Variants of an antibody Fv against a YfiR family protein

The antibody Fv described here covered a surface of helices and neighboring strands on a YfiR family protein from Xanthomonadaceae. The helices presented mostly aliphatic and aromatic side chains, while the strands were rich in arginine.

Target sequence: MATPAWAQVEEAALKAAFVYNIVAFSNWNRGGSADTLVICANTRSSLDAALVDLGGRRIGQRRIAVRRNTGYAGCDVLVHAGDAKPKPADAATLIICDGCQLPDGVSAVALVREGNRIRFDVDTGSVAVAGISLSSQLLRLARQVL

Starting design: VH: QVQLQESGPGLVKPSETLSLTCTVSGFSIDMLFWHWVRQAPGKGLEWLGVILGDAFIKYNTPFTSRLTISVDTSKNQFSLKLSSVTAADTAVYYCAREIILYFDHWGQGTLVTVSS VL: EIVLTQSPDFQSVTPKEKVTITCRASQSVRSEMHWYQQKPDQSPKLLIKHATTLESGIPSRFSGSGSGTDFTLTINSLEAEDAATYYCQQHNSYPLTFGQGTKLEIK

This is the structural model for those sequences.
């Protein structure tokens, strides 16, 4: 069953809001920019455009900058769709996959569809390797924590 | 489709606590920001506060001492309590969903009258 | 707190005319200005998000422009059903604030 075009736009906006909120509850224990948080969008779907709408918004004292179609250097967050295997240049990158099944060897978070809901899964091993911590409040909201 | 519905007593006595619940259907409440906004009769819209799960709460400055917003994820509801009400708190109260810094869905609104 | 001042407060207009409503912020809100329409006895309805982006399902006669402190909502060819009160709202910083509203009536 094909999803109607208007439902795909709403879903992309919801996924972008999930990315924003997940980032709001994440802490880069090292390696992050002092005044800018860089989100690299590489899903090759309407989610990329929805992520661009985050540009200029704040999380704490940091301002979000969104980049598309770039290499992985300088990304605090990388959002991809699982048809590529990203190799982030920096260890302190939160890798979020749209639609992957975890574990996938690279992603810390996967956005998933569960019926009419958008949920997320977390791979705590991948989060730890990146040197990023997620709040216990965020983890309680996850569908599953691996 | 997402629907928001406010419920609670329509009449509250002065000095008592106004208590409202927003029931959300068609979407899980727990990963988005949810707001309360009110509108006094004949007046404009006034933002009261926001909640995201048990992780983030922010209240409009004049209400910080009287307002409590809470969430019950098991019932897919979020609630407002406003203590020590006066006639100035008579208003239509709306709940609203935020998507990336704008409100895409609003409840129908419920009038709360503060009167002896 | 960021104060939003709309102009005009009220306007009586003829169908098919162009209507312009302005919203001025007391400090920059970047592009985080949103516009809502409220008809009598109804909840507000989103028209424009992020200053310029038309919400899905909203007629193309509505448009938004501006950034920083000065924003405009335009109705290019007014229809009778556009009689309503219009609010701007900023989400650049807490507390979130609304303009005082602009009421449009049809002559």
């Amino acid at each position: 069953m094909a999803t109607p075009a208007w439902a795909q736009v709403e879903e992309a906006a919801l996924k972008a809001a999930f990315v924003y909120n997940i980032v709001a509850f994440s802490n880069w224990n090292r390696g992050g920019s002092a005044d800018t948080l860089v989100i690299c969008a590489n899903t090759r779907s309407s989610l990329d455009a929805a992520l661009v709408d985050l540009g200029g918004r704040r999380i704490g004292q940091r301002r979000i900058a969104v980049r598309r179609n770039t290499g992985y250097a300088g990304c605090d967050v990388l959002v991809h769709a699982g048809d590529a295997k990203p190799k982030p240049a920096d260890a302190a990158t939160l890798i979020i996959c749209d639609g992957c099944q975890l574990p996938d060897g690279v992603s810390a978070v996967a956005l998933v569809r569960e019926g009419n809901r958008i949920r997320f899964d977390v791979d705590t091993g991948s989060v730890a390797v990146a040197g990023i911590s997620l709040s216990s409040q965020l983890l309680r909201l996850a569908r599953q924590v691996l | 489709q997402v629907q928001l519905q406010e419920s609670g007593p329509g009449l509250v006595k002065p000095s008592e606590t106004l208590s409202l619940t927003c029931t959300v259907s068609g979407f899980s409440i727990d990963m988005l920001f949810w707001h309360w906004v009110r509108q006094a009769p004949g007046k404009g819209l006034e933002w009261l506060g926001v909640i995201l799960g048990d992780a983030f709460i922010k209240y409009n400055t004049p209400f910080t001492s009287r307002l409590t917003i809470s969430v019950d994820t098991s019932k897919n509801q979020f609630s407002l309590k406003l203590s020590s009400v006066t006639a100035a708190d008579t208003a239509v109260y709306y709940c609203a969903r935020e998507i990336i810094l704008y409100f895409d869905h609003w409840g129908q609104g419920t009038l709360v009258t503060v009167s002896s | 707190e960021i104060v939003l001042t709309q102009s005009p407060d009220f306007q009586s207009v003829t169908p098919k005319e162009k209507v312009t409503i302005t919203c001025r912020a007391s400090q920059s809100v970047r592009s985080e200005m949103h516009w809502y329409q409220q008809k009598p006895d109804q909840s507000p309805k989103l028209l424009i998000k992020h200053a310029t982006t038309l919400e899905s399902g909203i007629p193309s006669r509505f448009s938004g422009s501006g950034s920083g402190t000065d924003f405009t909502l335009t109705i290019n060819s007014l229809e009778a059903e556009d009689a309503a009160t219009y609010y701007c709202q900023q989400h650049n910083s807490y507390p979130l604030t609304f303009g005082q509203g602009t009421k449009l009536e049809i002559k």

Binder residues are marked HC for the heavy chain or LC for the light chain, and unmarked residues belong to the target. Numbering is sequential along each chain and follows no antibody scheme. All structures and mutation effects came from computation rather than experiment.

The first variant was HC R97->V / HC I100->Y, both in CDR-H3. The arginine had formed a salt bridge with E10, and the isoleucine had rested against A16, A17 and L54. The modelled interface deteriorated sharply from the start, and the Fv could not be placed reliably. Losing a charge pair or crowding the alanines with a ring could each have been responsible.

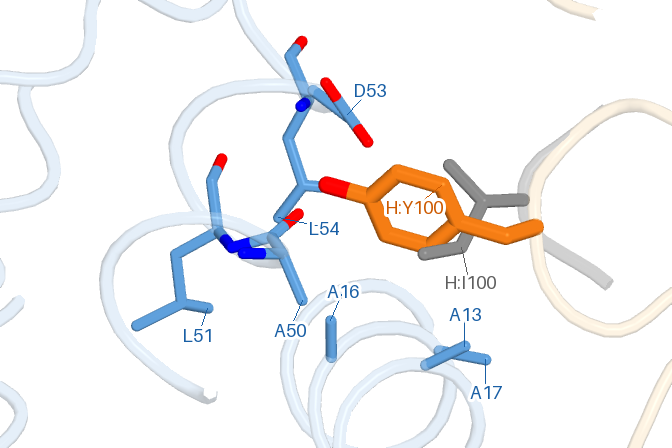
HC I100->Y overlaid on the earlier pose near A16, A17 and L54, with the old side chain gray, the new one orange and target residues blue. Each close-up shows one of several predicted models, with close polar atoms joined by dashes; some don't hold up in repeat predictions, and the text doesn't count them.

HC M31->Y / HC D54->S changed two loops. The CDR-H1 methionine had lain among F18, N21, F120, L138 and L141, its backbone hydrogen-bonded to N21, while the CDR-H2 aspartate had paired with R140. Predicted binding was far worse, with no dependable pose. A hydroxyl may have suited this largely hydrophobic pocket poorly, but the removal of the acid was another possible cause.

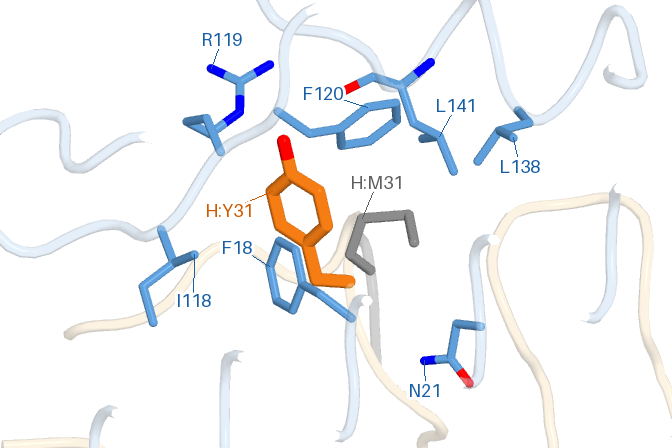
HC M31->Y overlaid on the earlier pose among F18, N21, F120, L138 and L141.

HC I99->H replaced a CDR-H3 side chain that had touched L14. This mutation alone made the modelled interface much worse and left the new contacts uncertain. A flat, polar imidazole was probably a poor substitute for an aliphatic group beside leucine.

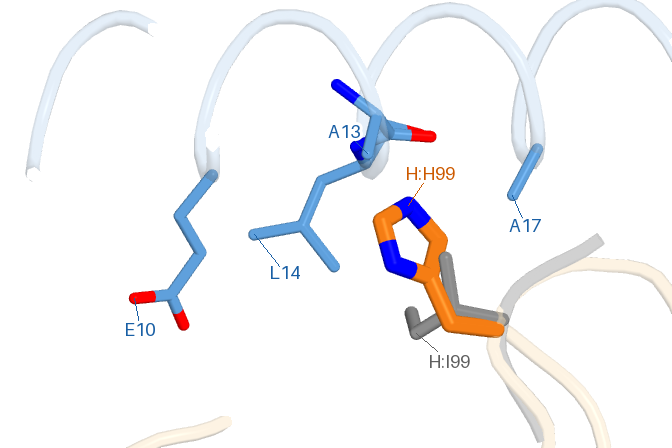
HC I99->H overlaid on the earlier pose beside E10, A13, L14 and A17.

HC I100->L exchanged the isoleucine against A16, A17 and L54 for its isomer. The variant was predicted to bind far worse and had no well-defined placement. Because size and hydrophobicity hardly changed, the result suggested that the position of the side chain's branch mattered against this helix.

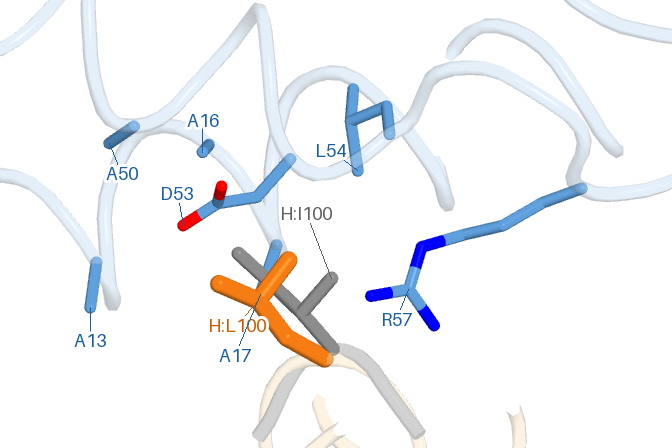
HC I100->L with A16, A17, L54 and R57.

In CDR-H2, HC L52->Q / HC D54->Y altered a leucine that had contacted F25 and the aspartate that had paired with R140. The modelled interface deteriorated greatly, and no clear arrangement emerged. A nonpolar contact and a salt bridge were disturbed together, so their costs could not be separated.

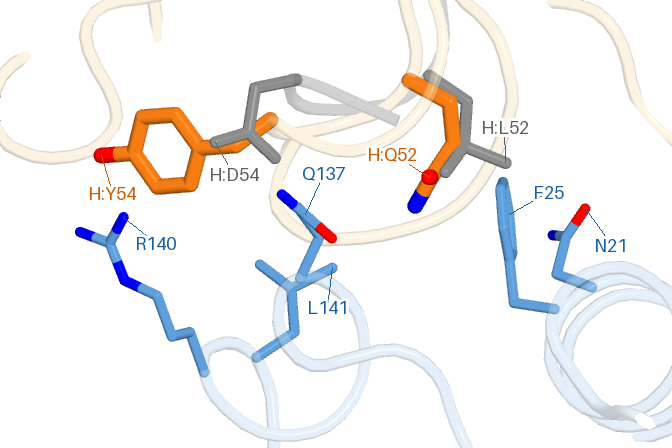
HC L52->Q / HC D54->Y near F25, Q137, R140 and L141.

HC M31->F / HC L101->T changed the methionine in the pocket around F18 and F120, along with a CDR-H3 leucine that had only grazed Y20. The pair was predicted to bind much worse. Without a trustworthy pose, the contacts could not show which mutation was responsible.

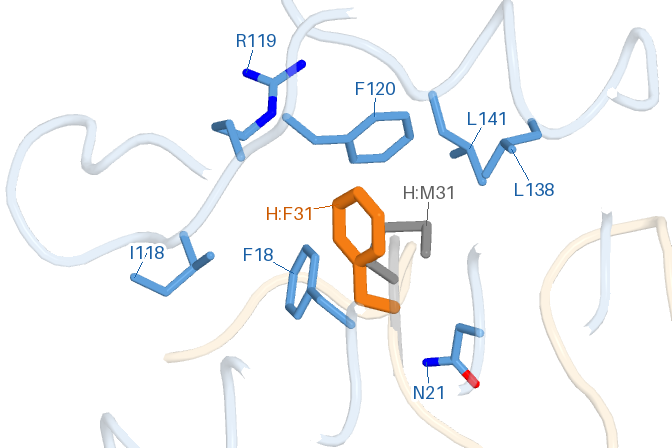
HC M31->F among F18, N21, F120, L138 and L141.

LC E32->Q neutralized a CDR-L1 glutamate that had formed a salt bridge with R57. A large deterioration of the modelled interface followed, leaving the Fv's position unresolved. Glutamine keeps nearly the same shape and can still form hydrogen bonds, so the negative charge was probably what counted.

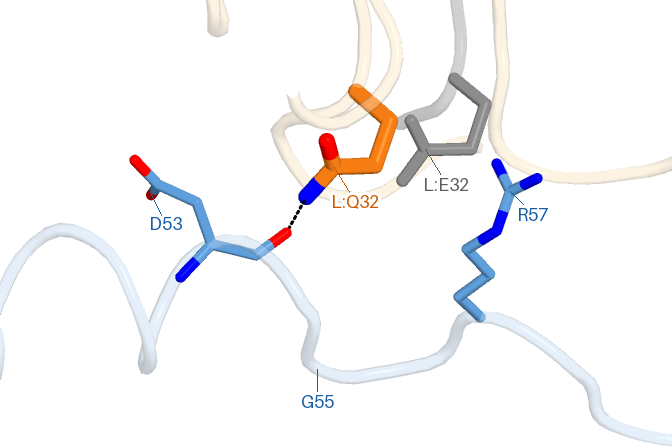
LC E32->Q beside D53, G55 and R57.

HC L52->R put a long, charged side chain where leucine had leaned on F25. Predicted binding was far worse, with no reliable geometry, and the start remained the best design so far. Together with the earlier glutamine variant, this suggested a need for a nonpolar residue here.

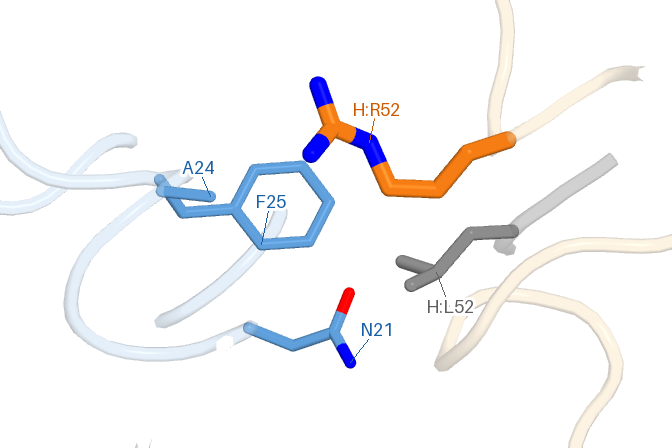
HC L52->R beside N21, A24 and F25.

LC R30->D / LC S31->T changed neighbors in CDR-L1. The arginine had sat near the like charge of R58, and the serine had made no consistent contact. The modelled interface improved, and both mutations were carried forward in the best design so far. LC D30 formed a salt bridge with R63, and LC T31 hydrogen-bonded to R57. Turning repulsion into attraction plausibly helped, although neither mutation was tested alone.

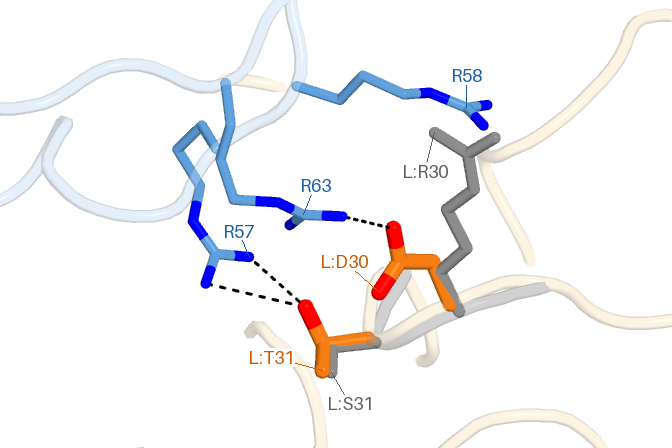
LC R30->D / LC S31->T near R57, R58 and R63, with the old binder overlaid on the new pose.

On that background came HC F27->Y / HC A55->Y. The CDR-H1 phenylalanine had touched L14, and the CDR-H2 alanine had fitted against Q137 and L141. The variant was predicted to bind much worse and could not be positioned with confidence. Replacing a methyl group with a large ring may have caused crowding, though the added hydroxyl near L14 could also have contributed.

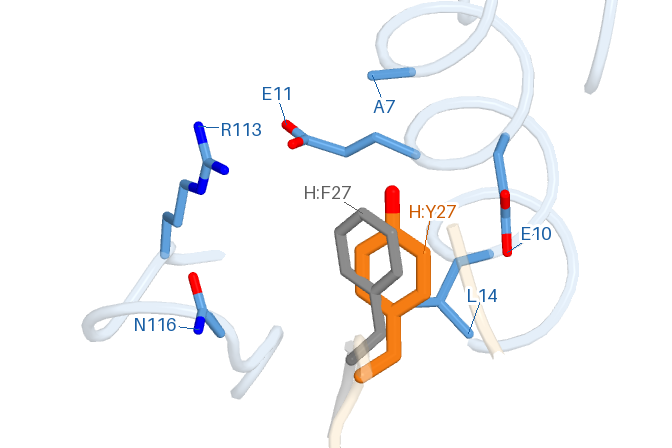
HC F27->Y near E10, L14, R113 and N116.

HC F33->L / HC I100->Q replaced a CDR-H1 ring lying against N21 and the isoleucine that now contacted A17, L54 and R57. The modelled interface deteriorated severely, with no credible pose. An amide probably suited the nonpolar patch poorly, in keeping with the earlier sensitivity of HC I100, but its effect was not isolated.

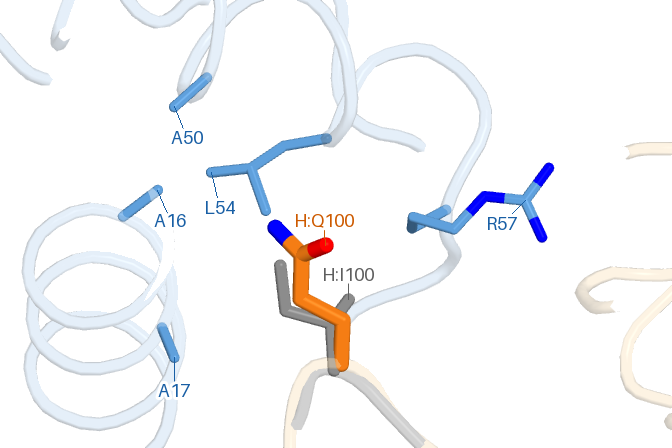
HC I100->Q overlaid on the earlier pose near A16, A17, L54 and R57.

HC R97->Y changed only the arginine paired with E10. Binding was predicted to be far worse, and the tyrosine's contacts could not be established. Neither tyrosine nor the earlier valine offered a positive charge, which pointed to the salt bridge as the likely loss.

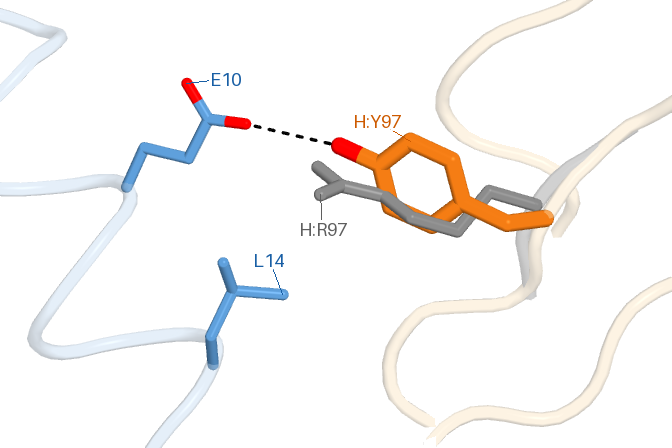
HC R97->Y beside E10 and L14.

HC M31->F, this time alone, replaced the methionine surrounded by F18, N21, F120, L138 and L141. The variant was predicted to bind better and became the best design so far. Phenylalanine kept those contacts and the backbone hydrogen bond to N21, and also reached I22 and F25, apparently filling the pocket more completely. This cast suspicion on HC L101->T in the earlier pair, although the light chain had also changed since then. A useful mutation can be hidden by its partner.

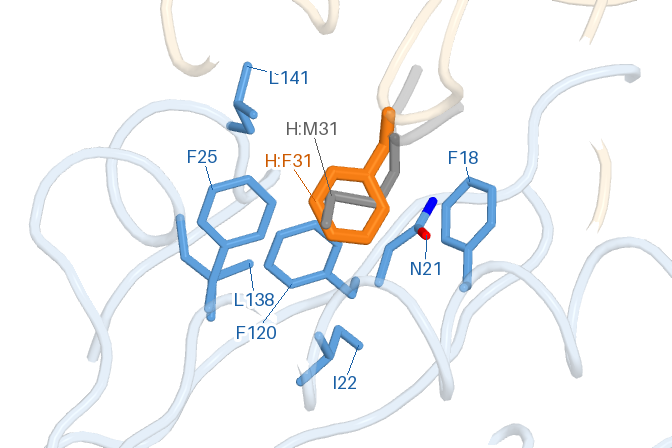
HC M31->F with F18, N21, I22, F25, F120, L138 and L141.

HC A55->E lengthened a side chain that now sat against F25 and Q137. The modelled interface deteriorated heavily and gave no settled pose. Although R140 lay nearby as a possible partner, this result and the earlier tyrosine variant suggested that there was room for only a small residue.

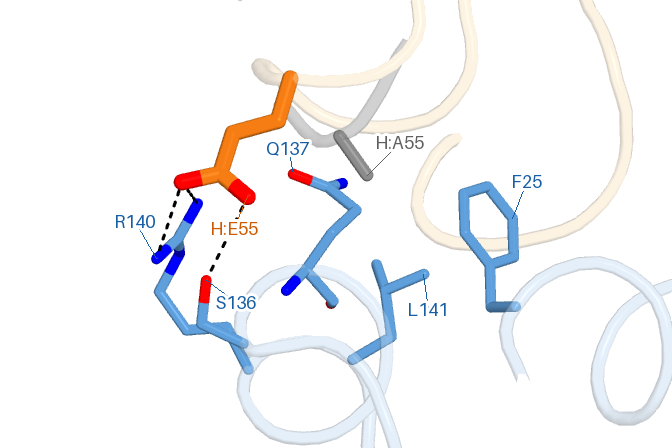
HC A55->E near F25, Q137, R140 and L141.

HC F31->V / LC T31->D changed the ring in the hydrophobic pocket and the threonine hydrogen-bonded to R57. This combination was predicted to bind far worse. Valine retained F18, F120 and the backbone bond to N21 but no longer reached I22, F25, L138 or L141, while the aspartate formed a salt bridge with R57. The underfilled pocket probably cost more than the new charge pair could repay.

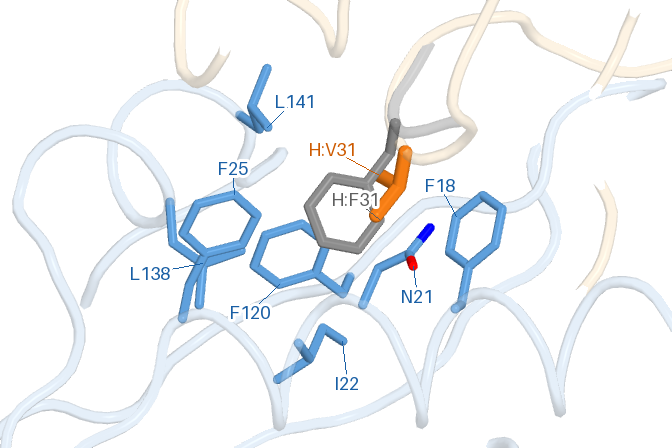
HC F31->V among F18, I22, F25, F120, L138 and L141.

HC S28->G / HC F33->P altered CDR-H1 on either side of the pocket residue. The serine had touched and hydrogen-bonded to R117, and the phenylalanine had rested on N21. The modelled interface improved greatly, making this the best design so far. HC G28 formed a backbone-to-backbone hydrogen bond with N116, whereas HC P33 only brushed N21. Elsewhere, HC Q1 gained contact with W6 and HC F27 with E10, while HC A55 lost F25. Glycine permits unusual backbone angles and proline restricts them, so the pair may have reshaped the loop favorably, though their separate contributions remained unknown.

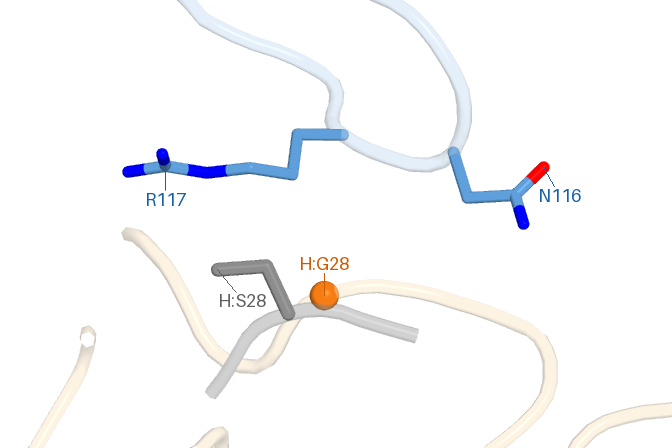
HC S28->G beside N116 and R117.

HC F31->Y / LC E32->G added a hydroxyl to the ring in the pocket and removed the glutamate side chain that had lain along R57 and paired with its charge. Predicted binding was much worse. Tyrosine kept F18, F120 and L141 but lost I22, L138 and N21, including the backbone bond, and glycine made no lasting contact. HC F56 picked up F25, while HC Q1 lost W6 and HC I100 lost R57. Both a poorly accommodated hydroxyl and the missing salt bridge were plausible causes.

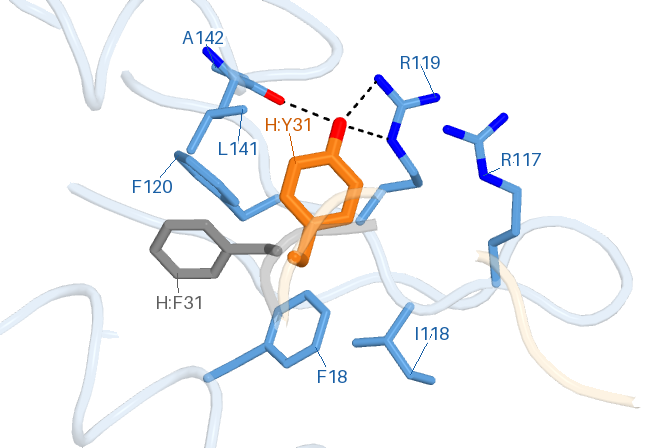
HC F31->Y near F18, R119, F120 and L141.

The best design overall carried HC S28->G / HC M31->F / HC F33->P / LC R30->D / LC S31->T. It was predicted to bind far better than the start, with a confidently modelled interface.

Final design: VH: QVQLQESGPGLVKPSETLSLTCTVSGFGIDFLPWHWVRQAPGKGLEWLGVILGDAFIKYNTPFTSRLTISVDTSKNQFSLKLSSVTAADTAVYYCAREIILYFDHWGQGTLVTVSS VL: EIVLTQSPDFQSVTPKEKVTITCRASQSVDTEMHWYQQKPDQSPKLLIKHATTLESGIPSRFSGSGSGTDFTLTINSLEAEDAATYYCQQHNSYPLTFGQGTKLEIK

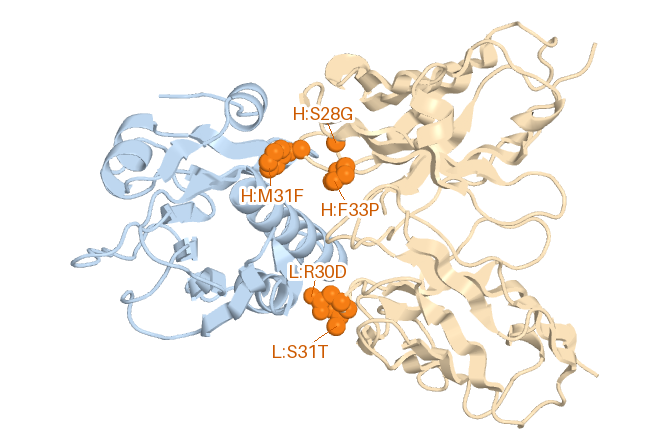
The whole final complex, with the target pale blue, the binder pale orange and side chains that differ from the start as orange spheres.

On the target's helices, the predictions favored closely fitted nonpolar side chains. Phenylalanine at HC 31 best suited the pocket of F18, I22, F120, L138 and L141, with its backbone bonded to N21. Around it, the preferred design kept isoleucines at HC 99 and HC 100 near A17, leucines at HC 52 and HC 101 against F25 and Y20, and a small alanine at HC 55 beside Q137. Glycine at HC 28 and proline at HC 33 were favored as a pair.

Beyond that core, the predictions favored complementary charges: arginine at HC 97 for E10, and acids at LC 30 and LC 32 for the patch of R57, R58 and R63, supported by hydrogen bonds from LC T31 and LC H50 to R57. They argued against removing those charges, putting polar groups on the hydrophobic contacts, enlarging HC 55 or changing the branching at HC 100. Valine and tyrosine at HC 31 also appeared unfavorable, although each was tried only alongside another mutation.